Designing a minibinder for an ESAT-6-like protein

A long, greasy helical surface with charges along its edges poses a problem of fit: a binder must cover nonpolar side chains without crowding them or stranding polar groups away from water. Such was the site on this ESAT-6-like protein from Butyrivibrio. All structures and binding effects here were computed, not measured, and may be mistaken.

The target sequence: MGTKIMVDTEKIESVKRQIEEYQRAYQGAYHRLYEIDEELNNTWKGVDSDKFSGQLKEFRGDFDDLDANITSYITFLNSAKKAYDAAQDDITTEAGKLTTDY

The starting binder, of 86 residues: MKKKKKKKYTKNELKKLYLDLWRKIEKAIIKIMPAVKLLREIFGEDTDDNDPYDEVLDEMYDDLEKRYKHFKPPGKELEEFIKEKR

The predicted pose of the binder on its target:
């Protein structure tokens, strides 16, 4: 039994790509939401349209903040992957030094 | 000469599309949450319980969950709005 299990950095990369895909879906959906709101305001004027537009204006900061946070998570995963890749290289180097005694 | 797409949708079609987009936002967030949870398995297998990455992953999950709950009320309100408003 080894003292340390190597982290599967390919799995980190795979999960990061999944998060990136979902982030793009999120971005596309909320950006499209504001496009629909503009079309509604241009086509329909009234109390209902004003209510939805007001709600979207209140949420814009929240949508942007979440998007920025997800980007930060992706950046973190890149940094973590780099850290584990470097640690695994160090372990491999140490193992190589123990192979023979010349 | 900006051509707008405003005449492609009726009022009811815009309402349904609006709800559909909120549902897509919700689904995207829900899909990210289990992906973050999977990262705990990937990182946790490497070290003991003092792994600093565990704290960041917990913060990620908590933030996503908070935002998911925050965004839900507009979706439910729109569902009521679509159900043959009075």

The binder laid two helices along the site. Each design was built from, and compared with, the best so far, called the reference. Substitutions always refer to the binder.

The first design, K7H, left predicted affinity essentially unchanged. Lysine and histidine alike only grazed target E39 from a loop, so there was little to gain or lose.

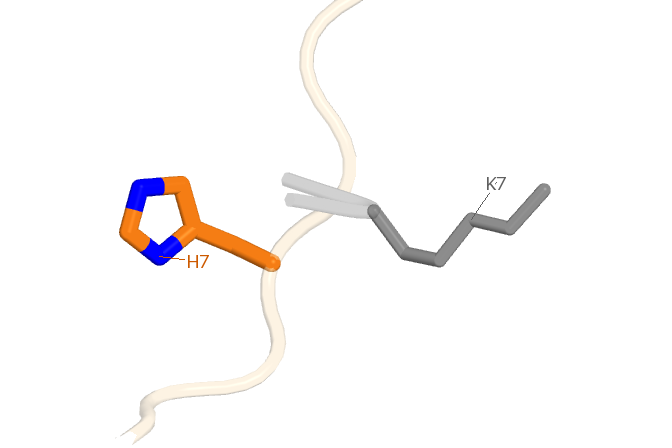
K7H, with the old binder overlaid on the new pose and no target residue near enough to draw; close-ups show old side chains gray, new ones orange and target residues blue. Dashes in these pictures mark polar contacts in a single prediction; the text goes by what most predictions agree on, which may be fewer bonds.

Combining K6S, L17Y and F81M also made no real difference to predicted affinity. Position 6 stayed off the interface. The tyrosine kept leucine's contact with target I36 and hydrogen-bonded to target R32, but binder Y9 lost its own bond to that arginine. The methionine stayed beside target D48 and traded F52 for W44.

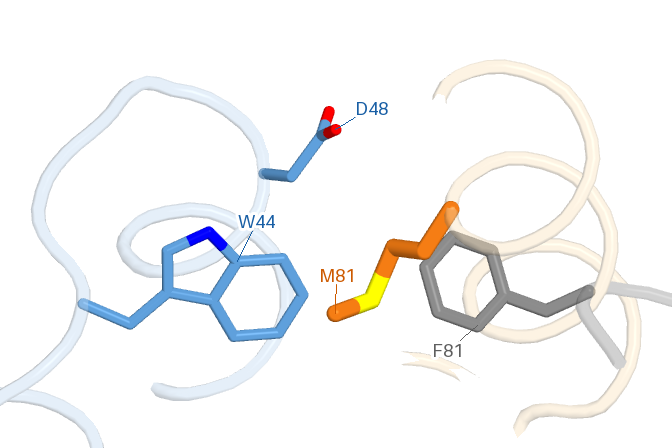
F81M near target W44 and D48, with the old binder overlaid on the new pose.

With Y18E, K31L and M60S, predicted affinity decreased sharply, and the complex could not be modelled reliably. In the reference, Y18 had rested against target L33, F52 and L56, K31 against Y22, and M60 against Y73 and F76. A carboxylate among nonpolar residues is costly, and serine fills less space than methionine, but no single substitution could be blamed.

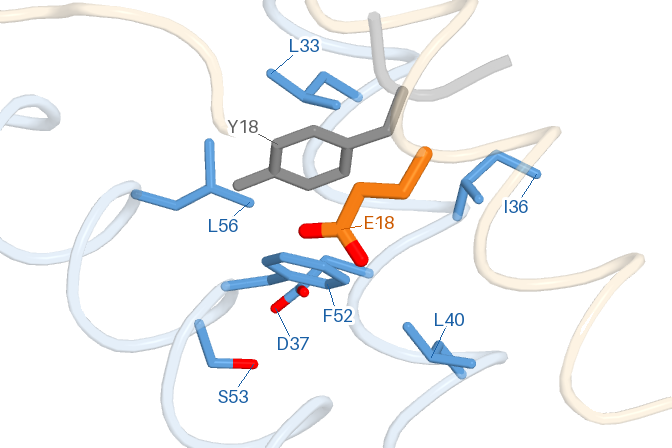
Y18E among target L33, I36, F52 and L56.

P74R increased predicted affinity and became the reference. The proline in helix 2 had made no lasting contact, whereas arginine lay along target Q55 and F59 and formed a salt bridge with E58. Its long chain and charged tip probably suited this boundary between aromatic and acidic surface, and removing proline may also have helped the helix.

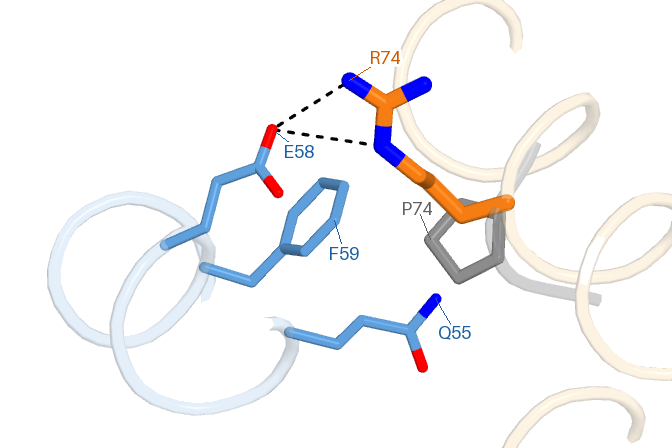
P74R beside target Q55, E58 and F59.

Predicted affinity increased with R67F, which was carried forward too. The arginine in helix 2 had paired with target D62 and touched L66. Phenylalanine gave up the salt bridge, stayed against both residues and reached target Y26 and F63. Burying a ring among aromatics was apparently worth more than the ion pair.

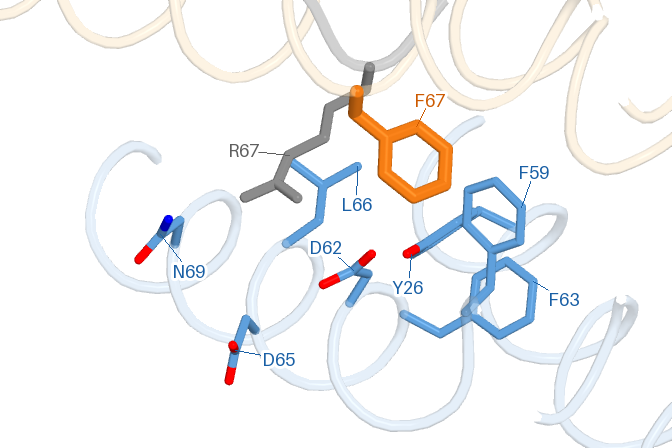
R67F with target Y26, D62, F63 and L66.

K15M, Y18S and K85H together held predicted affinity level. Methionine remained against target W44 and F52 but lost the salt bridge to D48, while histidine gained contact with W44 and a hydrogen bond to D48. Serine retained only target F52, letting go of L33, I36 and L56. Either a small neutral residue was tolerable at 18 or the other changes compensated.

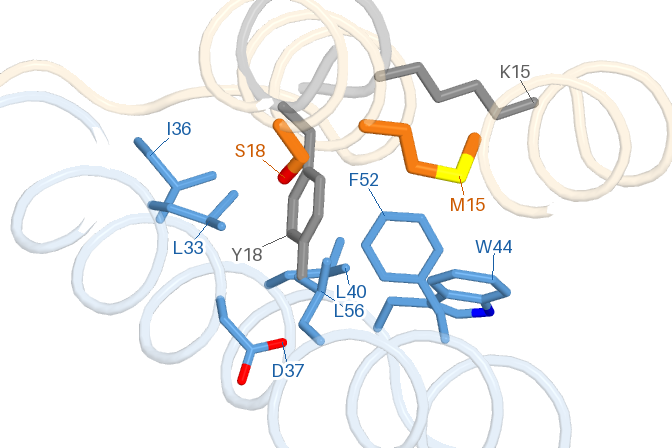
Y18S and K15M near target L33, I36, W44, F52 and L56.

V56T had no appreciable effect on predicted affinity. Threonine, similar in shape to valine, kept target F76 while slipping from Y73, suggesting that this spot in helix 2 could accommodate a hydroxyl.

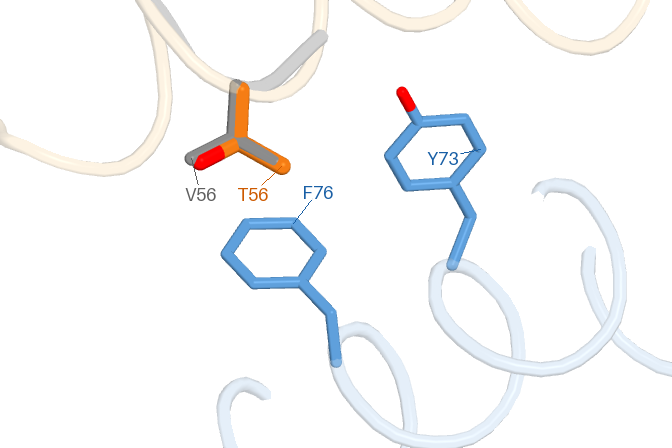
V56T beside target Y73 and F76.

When V56T was joined by M60F and F71Y, predicted affinity again stayed about the same. F60 added target I70 to methionine's partners, I19 and Y73, while positions 56 and 71 kept their aromatic neighbours. Touching more surface brought no evident benefit.

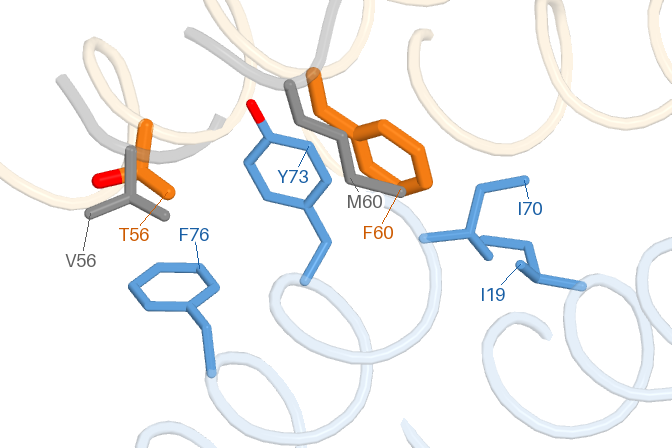
M60F and V56T near target I19, I70, Y73 and F76.

L39I was neutral for predicted affinity. Both isomers reached from helix 1 to target I12, V15 and L77, so branching seemed to matter little in this aliphatic patch.

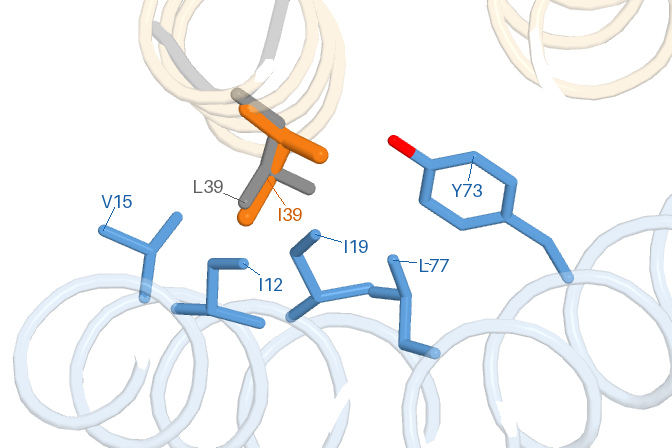
L39I near target I12, V15 and L77.

The design carrying I29W, K31Y and F81R showed a large decrease in predicted affinity. I29 had met target Y26 and L66, but tryptophan found no stable partner, perhaps being too bulky to fit. Position 31 still touched target Y22. Arginine at 81 kept target F52 but lost D48 and K51, and binder K15 lost its salt bridge to D48. The share owed to each substitution remained unknown.

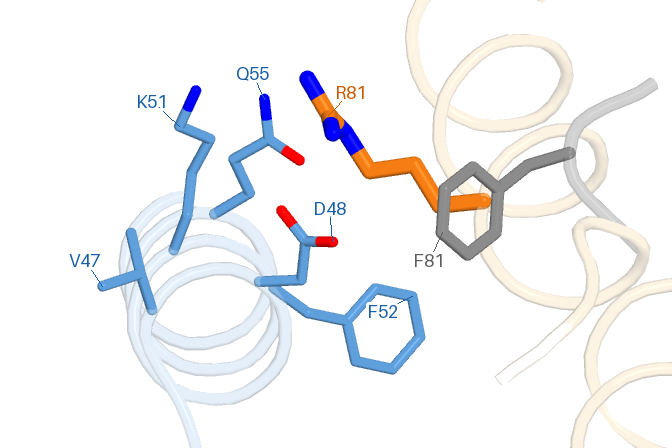
F81R near target D48, K51 and F52.

F81Y produced no clear shift in predicted affinity. The ring stayed against target D48, K51 and F52, and tyrosine added a hydrogen bond to D48. Such bonds often do little more than replace those made with water.

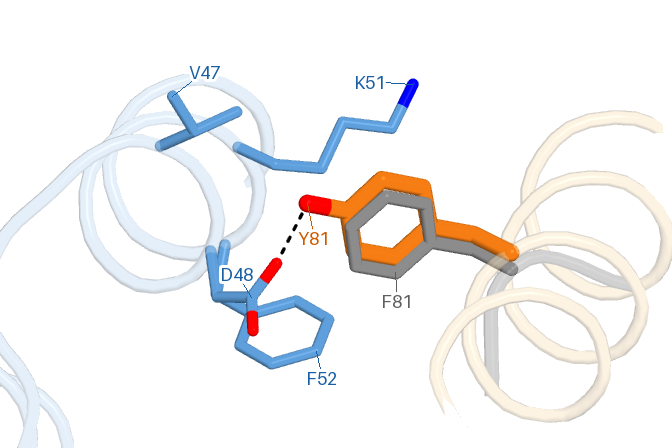
F81Y beside target D48, K51 and F52.

Predicted affinity was also steady with K15M, H70K and F81L. Lysine at 70 kept target F59, reached E58 and formed a salt bridge with D62. Methionine lost target W44 and D48, and leucine also lost D48, which paired with binder K85 instead. These exchanges may have balanced out.

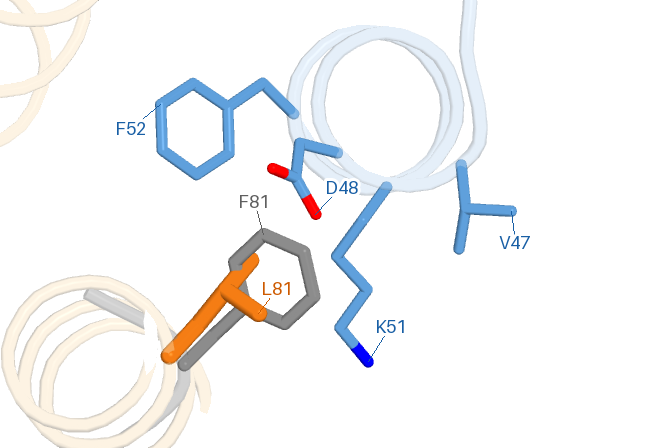
F81L near target D48, K51 and F52.

I32Y decreased predicted affinity. Tyrosine preserved isoleucine's contacts with target I19 and Y22 and added I70, but farther along helix 1, binder A35 parted from target I19 and binder L39 from target I12. The larger ring may have propped the helix away from the surface.

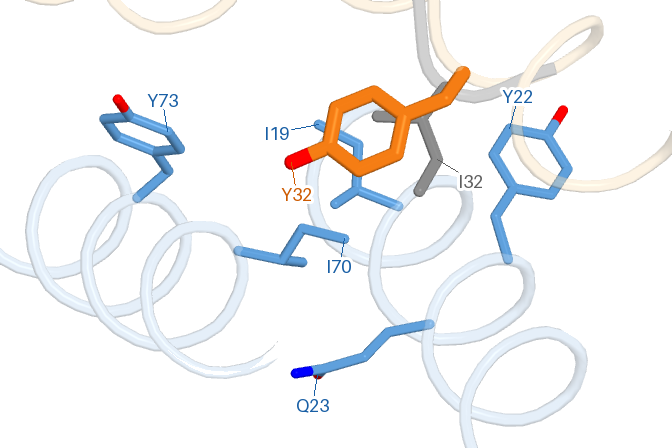
I32Y among target I19, Y22 and I70.

After E77D, predicted affinity hardly moved. The shorter aspartate lost glutamate's salt bridge to target K51, implying that this ion pair contributed little.

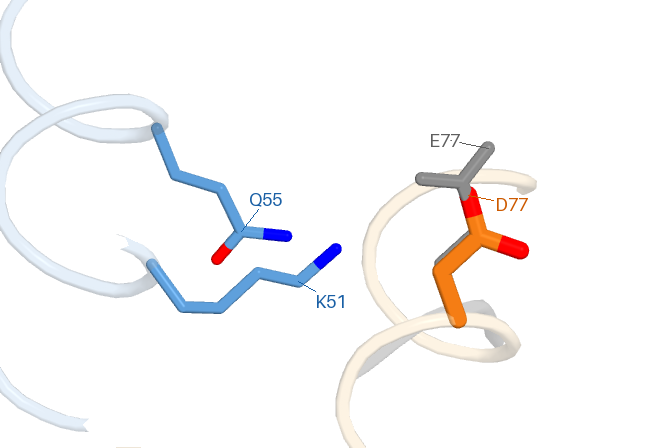
E77D near target K51 and Q55.

K15M on its own left predicted affinity much as it was. Methionine kept target F52 but lost W44 and the salt bridge to D48. Binder K85 took over that pairing, possibly offsetting the loss.

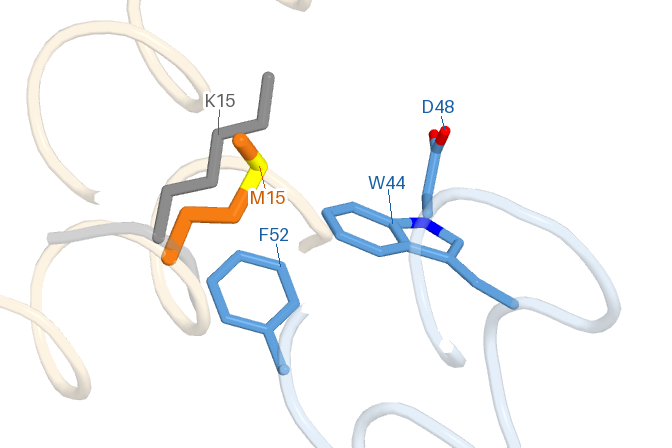
K15M near target W44, D48 and F52.

Y18F, F43T and V56T together increased predicted affinity, giving a new reference. F18 kept target L33, I36, F52 and L56, shedding tyrosine's hydrogen bond to the F52 backbone. In the binder's loop, threonine at 43 gave up target I12, L77 and A80 and only brushed V7 and Y84, while binder Y53 gained contact with target I12. T56 still met target Y73 and F76. Since V56T alone had been neutral, the gain plausibly involved a less polar ring at 18 or repacking around 43, though neither was tested alone.

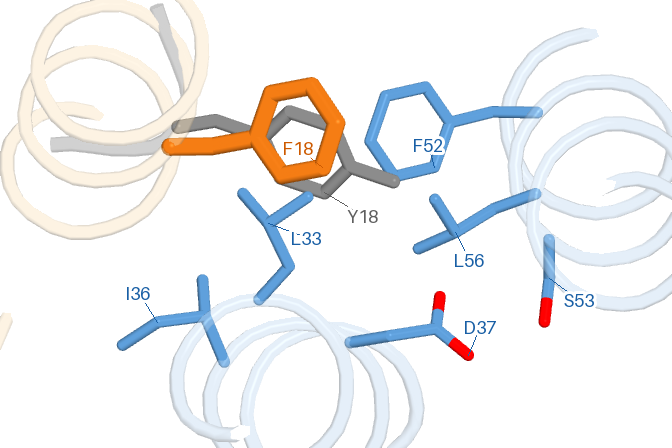
Y18F among target L33, I36, F52 and L56.

I82V brought a decrease in predicted affinity. Isoleucine in helix 2 had spanned target W44 and F52, but valine, a carbon shorter, reached only F52 and probably left a gap beside the tryptophan.

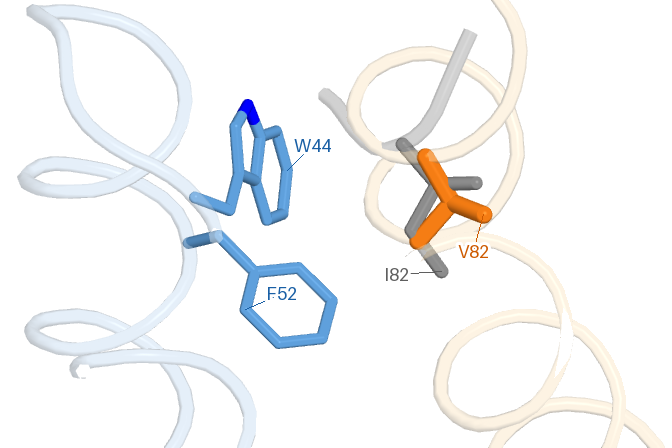
I82V beside target W44 and F52.

The best design overall therefore carried Y18F, F43T, V56T, R67F and P74R. Its interface was modelled with confidence, and its predicted affinity was far above that of the start.

The final sequence: MKKKKKKKYTKNELKKLFLDLWRKIEKAIIKIMPAVKLLREITGEDTDDNDPYDETLDEMYDDLEKFYKHFKPRGKELEEFIKEKR

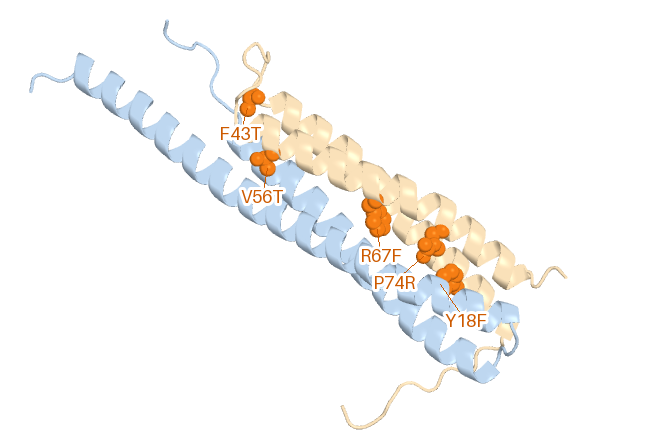
The final complex, with the target pale blue, the binder pale orange and side chains that differ from the start as orange spheres.

The predictions favored well-fitted nonpolar coverage along this target. Binder F18 and I82 covered the region around target F52, while binder F67 joined W22, I25 and F71 around target F63. Binder L14, L21 and Y53, never varied, extended the nonpolar interface. The clearest individual preferences were for an aromatic ring at binder position 67, a long, positively charged side chain at 74 near target E58, isoleucine over tyrosine at 32, and isoleucine over valine at 82.

Conservative changes at binder positions 39 and 56 were tolerated, and adjusting polar contacts to target D48 and K51 offered no predicted gain. The models argued against extra bulk at 32 and shortening at 82. Glutamate at 18, serine at 60, tryptophan at 29 and arginine at 81 also warranted caution, although they, like the substitutions at 31, appeared only in combinations that lowered predicted affinity.